# Reading a minibinder interface on DNA polymerase III PolC

Our starting design is a helical minibinder of 82 residues, which sits against the bacterial PolC-type DNA polymerase III mainly through its third and fourth helices.

The target sequence: MPSGLSFTAIDFETATANQNSACAIGLVVVEQGIIVDEFYSLIQPPHNQYMWQTTRVHGIRPRDTASAPTFKQLFPQIYPLISNRLMVAHNELFDRGVLRKTMHYYNLPYESLGLNEKWECTFRIYQGKGFKPARLNACCEVLGIELNHHEALSDARACANLYLRHADVPSLA

The starting binder: QTDEEIIALARSLRDKYSARLREQLGPEAPLVAAGRPRTPRARRAARALSQLDDLARFVQKNPDALTAEEVVEFFEQIYFGQ

Folding the sequences together gives this model.
């Protein structure tokens, strides 16, 4: 039987170290232990500006997002996938901050989402199980989960799988 | 360097420079913490404090993105550039 877990896993890529600079989003919607929806989009960040160190990580460049929608334009598609849901992220402080600061930049009301103050954090969960390092790709390597790391949908799907399985993953010695 | 070492470095630099900015703000520090900077200098400090937090969170999420030298350099650019 599928688990009873219902949540949305989210991953952002950012164009700079600034948390208002989302340039890609991946969402994976889980209902009663089953993935029922997925969403991916590039996002044009504020001023379409990038630091080369982020591009080195995720491969997204200014030319890739020059014609991409802004977060404000995407928000009607994003809202129904996240509103009033349990949110899950790998390093939730980061992705929660990116969501909040990107919404604030566009004058979108973060409080209207009905989200918990803190999200479920698969980094913290797996760090508590003794994973060192506990970054997403290291956890996936140990568990045999396929990952195209730094691709927002692949990262969100891996995060969803980490959360779905965490009760069955034993602490490491 | 390990992920743990670079994350710890970033947190240490954030804490150090945030403390120095708050000390420089003196009586305005509580107003800045409440999101109510009253002067151009306090507004610059508020932005720097936010950038220090953002960079530390970026490093925690992406411990392989920056070398230790780059981490130090970017924290210094935030602090000395305000």

Along helix 3, binder D54 pairs with target K101, binder F58 rests against target A17 and T54, and binder K61 reaches target D11 and D95. Helix 4 meets the target's M51, Q53 and R56, while helix 1 reaches over to the target loop carrying R135. All structures and binding outcomes here are computed, and none has been checked by experiment.

We compare each mutant with the baseline, meaning the best design so far.

## The surface around target W52 and T54

Binder F58 lays its ring against target A17 and T54. What happens with F58->I, which offers a smaller, branched hydrophobic side chain?

The mutant is predicted to bind far worse. The calculation finds no reliable placement for it, so we have no new contacts to inspect. Presumably isoleucine cannot supply the reach and flat surface of the ring.

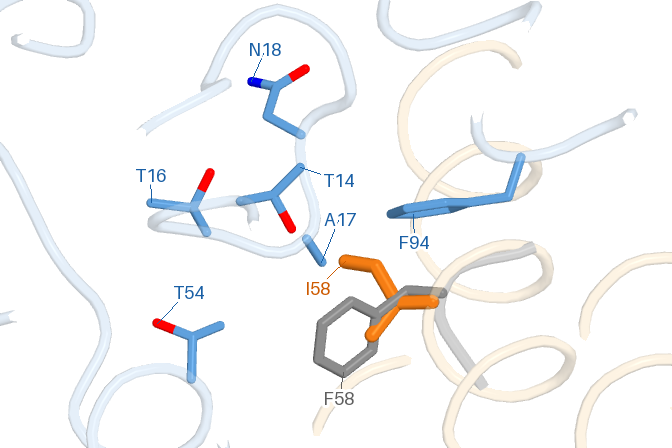
F58->I laid onto the earlier design's pose, with the old side chain gray, the new one orange, and target T14, T16, A17, N18, T54 and F94 blue. Dashes in these pictures mark polar contacts in a single prediction; the text counts only contacts that most of the models share.

On helix 4, binder E70 forms a salt bridge with target R56. What do you expect from E70->D, the same charge on a shorter arm?

Predicted binding is stronger, and D70 enters the baseline. It keeps the bridge and also lies against target W52. Elsewhere, binder F58 trades target A17 for V57, and binder P63 and D64 meet target R135, although some helix 3 contacts go. The shorter acid may let the whole binder settle differently.

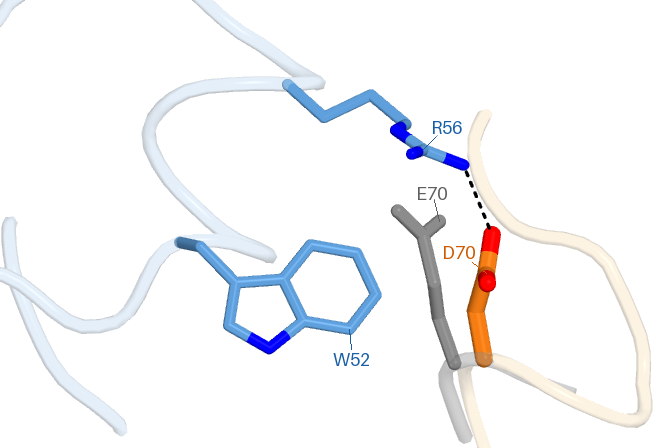
E70->D beside target W52 and R56, with the old binder laid onto the new pose.

In this baseline, binder F74 spans target A17, M51, Q53 and T54. How does that patch respond to F74->V?

The calculation disfavors it. Valine still meets target M51 and Q53 but misses A17 and T54, and binder D70 and E73 lose their packing against target W52. The small side chain probably covers too little of the patch.

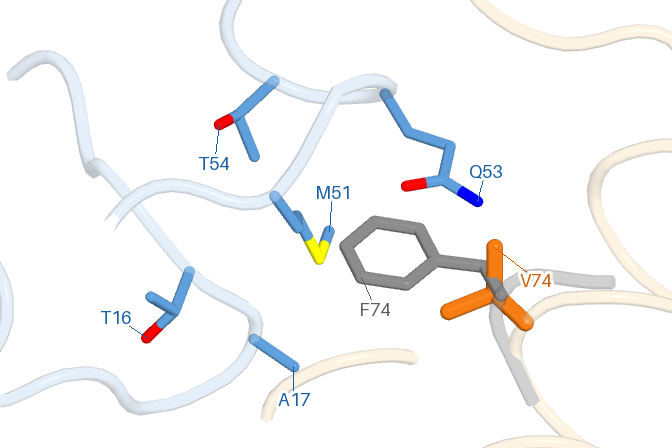
F74->V with target T16, A17, M51, Q53 and T54.

Binder F58 now nestles among target T54, V57 and F94. What if F58->Y adds a hydroxyl to its ring?

This mutant is predicted to bind worse. Tyrosine retains target T54 and F94, but target V57 loses contact with it and with binder A65 and L66. A polar tip may be awkward in these largely nonpolar surroundings, though the ring seems to preserve a fit that isoleucine cannot.

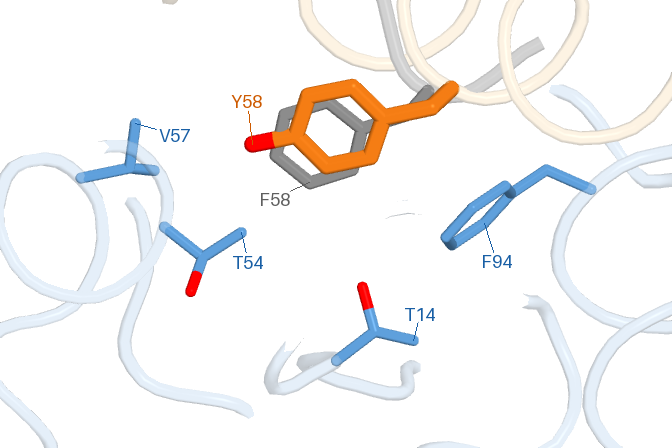
F58->Y among target T14, T54, V57 and F94.

## The contacts at target R135 and W52

Over on helix 1, binder D3 lies against target R135 and pairs with its charge. Where does D3->V leave us?

Predicted binding is weaker. Valine touches target R135 but cannot form a salt bridge, and binder D64 loses its own bridge to that arginine. Binder N62 and D64 gain hydrogen bonds to target H150, which apparently do not repay the lost charge pairing.

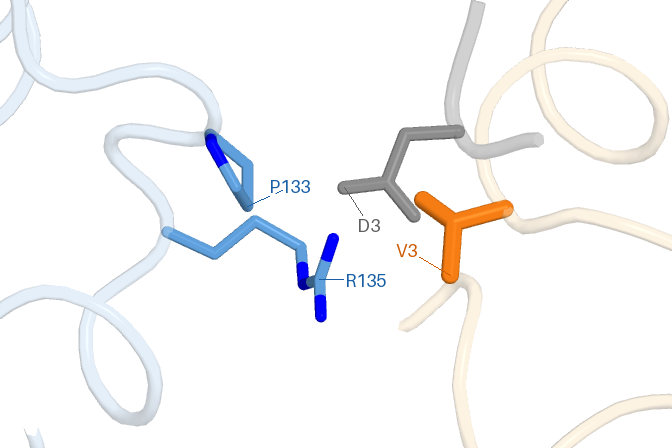
D3->V next to target P133 and R135.

Binder E73 rests against target W52. What follows from E73->Q, which keeps the shape and removes the charge?

Predicted binding is essentially unchanged, and the baseline keeps E73. Glutamine only grazes target W52 and Q53, suggesting that neither the charge nor close packing at this position contributes much.

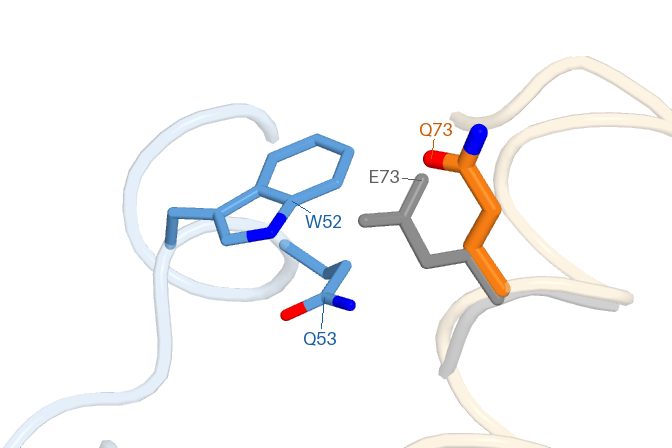
E73->Q near target W52 and Q53.

## Helix 3 against target Q19 and the stretch from N91 to K101

Binder R57 leans on target L93. How does the shorter, neutral side chain of R57->Q fare?

It is favored by the calculation, so Q57 joins D70 in the baseline. Glutamine maintains the contact with target L93 and adds a hydrogen bond to target Q19. That bond is a likely source of the gain, especially as the arginine has no salt bridge to give up.

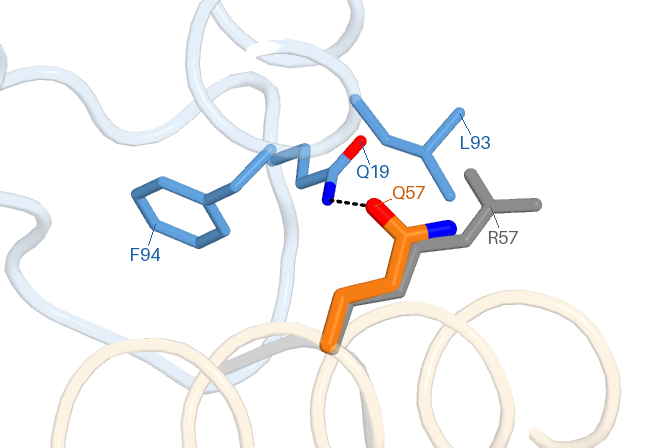
R57->Q with target Q19, L93 and F94.

Binder D54 sits against target Q19, hydrogen-bonds to its backbone and forms a salt bridge with target K101. What about D54->L, similar in shape but nonpolar?

Predicted binding is much weaker, and no trustworthy arrangement of the complex emerges. Leucine's side chain can neither accept a hydrogen bond nor balance a lysine's charge, so we can infer that these polar interactions help hold helix 3 in place.

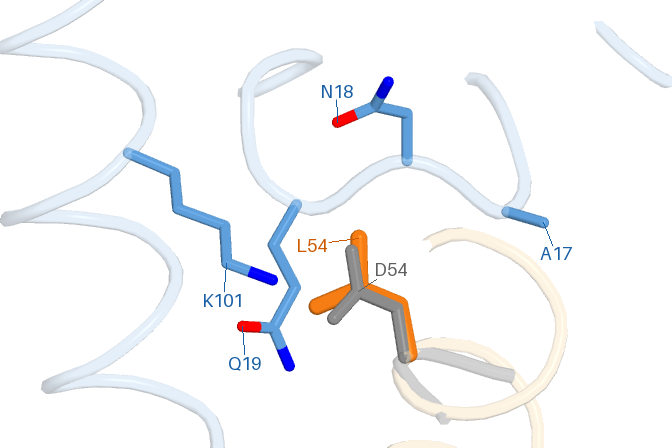
D54->L laid onto the earlier design's pose, with target A17, N18, Q19 and K101.

Return to binder Q57, which touches target L93 and hydrogen-bonds to target Q19. What would you predict for Q57->Y, bringing in a ring and a hydroxyl?

The mutant is disfavored by the calculation. Tyrosine meets target L93 but makes no bond to target Q19. Since arginine, glutamine and tyrosine all reach the leucine, the hydrogen bond appears to be what sets glutamine apart.

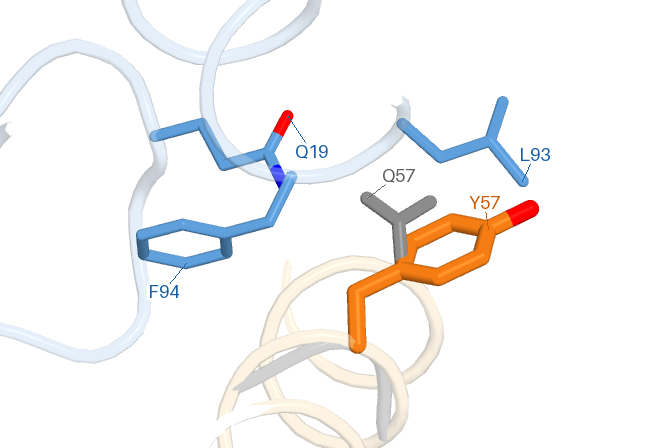
Q57->Y alongside target Q19, L93 and F94.

Binder K61 forms salt bridges with target D11 and D95, hydrogen-bonds to the backbone of target F12, and runs along target N91 and F94. What does the broad aromatic side chain of K61->W do here?

The calculation strongly disfavors it and cannot position the binder with any certainty. Lysine offers a slender stem with a positive tip, well suited to reaching acids past an aromatic ring. Tryptophan removes that charge and may also be too wide.

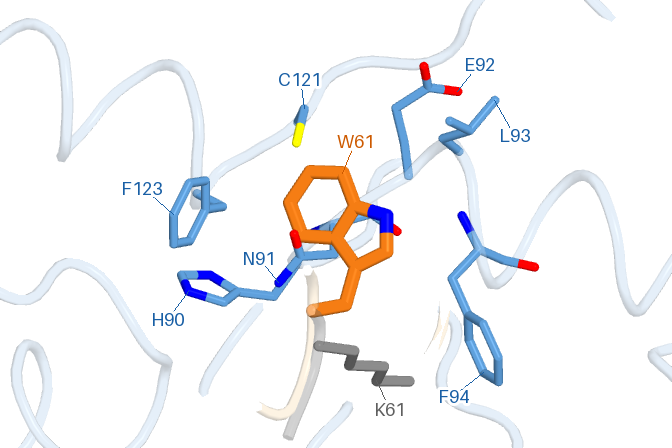
K61->W laid onto the earlier design's pose, with target H90, N91, E92, L93, F94, C121 and F123.

## The patch at target A17 and M51

Binder L55 only brushes target A17. What happens when L55->A trims it to a methyl group?

The mutant is predicted to bind better, and A55 is carried forward with Q57 and D70. Alanine likewise just brushes target A17, while binder N62 gains contact with target V57. The local contacts do not explain the gain, though less bulk might allow a small adjustment in seating.

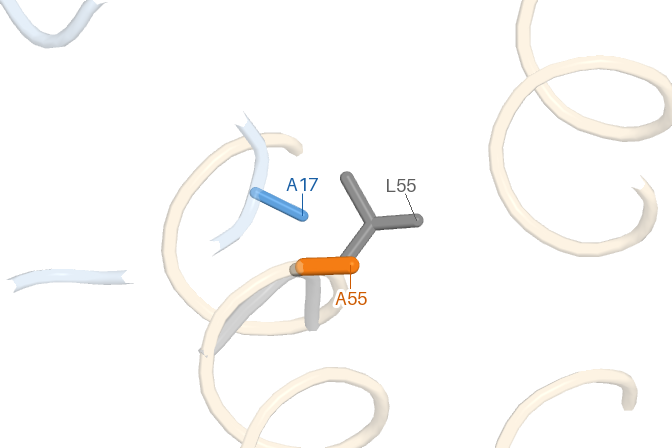
L55->A beside target A17.

Binder A55, then, makes only glancing contact with target A17. How does A55->Y, with much more surface to offer, compare?

Predicted binding is weaker. Tyrosine does press against target A17 and M51, but contacts shift elsewhere: binder Q60 gains a hydrogen bond to target N91, binder D64 loses one to target N137, and binder A65 leaves target V57. Bulk here may disturb the wider fit, consistent with alanine outranking leucine too.

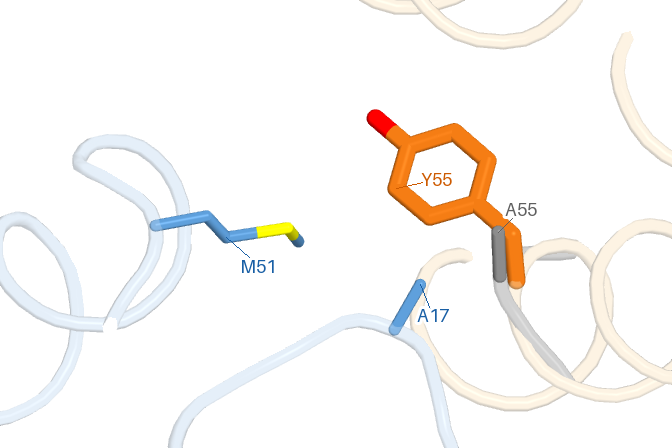
A55->Y with target A17 and M51.

Binder F74 still covers target A17, M51, Q53 and T54. What comes of enlarging its ring system with F74->W?

This one is predicted to bind worse. Tryptophan touches the same target residues, but despite some gains elsewhere, binder S50 loses its hydrogen bond to target K101, and binder L66 and E73 part from target V57 and W52, respectively. With valine also disfavored, the patch seems sized for phenylalanine.

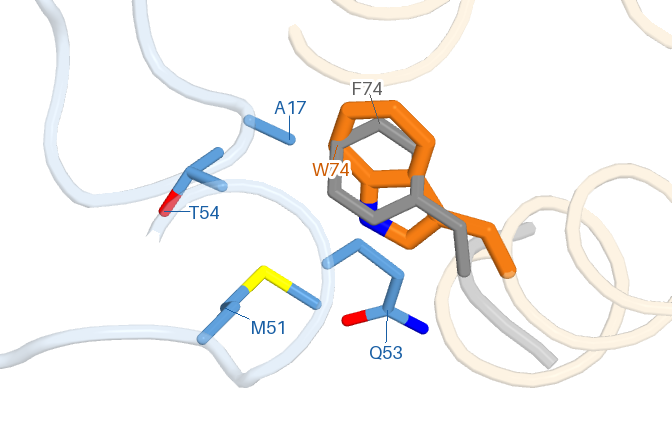
F74->W against target A17, M51, Q53 and T54.

## Target K101 and N91

Recall that binder D54 links the backbone of target Q19 with the charge of target K101. What does lengthening it by a carbon, D54->E, change?

The calculation rates the two about equally, so D54 stays. Glutamate preserves the backbone hydrogen bond and the salt bridge, and it rests against both target residues. Taken with the leucine mutant, this suggests that the carboxylate matters more than the exact length.

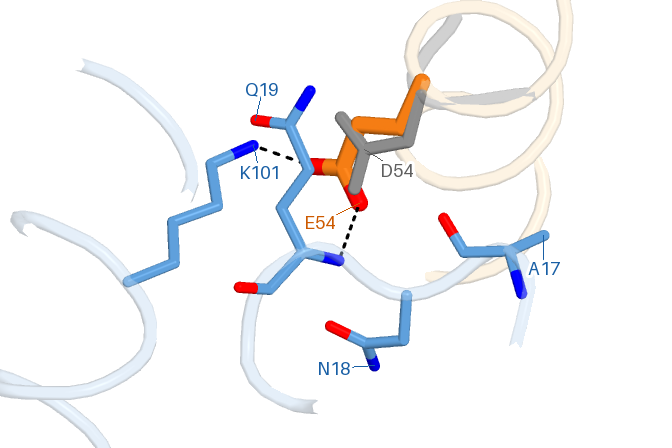
D54->E among target A17, N18, Q19 and K101.

Binder Q60 scarcely reaches target N91. What do you expect from the longer, positively charged side chain of Q60->R?

Predicted binding stays about level, and the baseline retains Q60. Arginine also just skims target N91 and finds no acidic partner, which probably explains why the exchange matters so little.

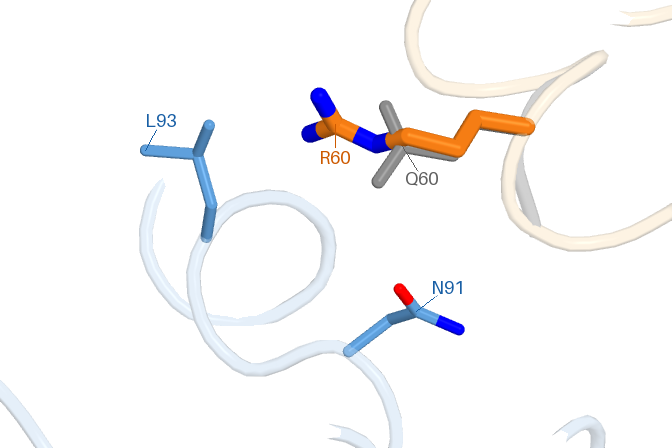
Q60->R near target N91 and L93.

## The interface as a whole

The best design of the series carries the mutations L55->A, R57->Q and E70->D. It is predicted to bind far better than the start, with a confidently modelled interface.

Its sequence: QTDEEIIALARSLRDKYSARLREQLGPEAPLVAAGRPRTPRARRAARALSQLDDAAQFVQKNPDALTAEDVVEFFEQIYFGQ

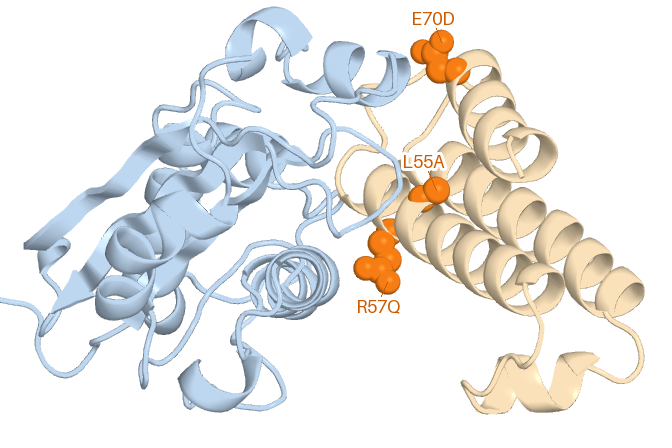
The whole final complex, with the target pale blue, the binder pale orange, and the side chains changed by L55->A, R57->Q and E70->D as orange spheres.

So what does this target want from a binder? The predictions favor matched charges: lysine at binder position 61 for target D11 and D95, either acid at binder position 54 for target K101 and the Q19 backbone, and aspartate at binder position 3 for target R135. Opposite target R56, they prefer aspartate to glutamate at binder position 70.

They also favor closely fitted shapes, with phenylalanine at binder positions 58 and 74, a small residue at 55, and glutamine at 57 to hydrogen-bond with target Q19. Binder positions 60 and 73 tolerate the polar exchanges tried.

The changes to avoid, by these predictions, are replacing the paired charges with hydrophobic side chains, shrinking or enlarging either phenylalanine, and placing a bulky ring at binder position 55 or 57.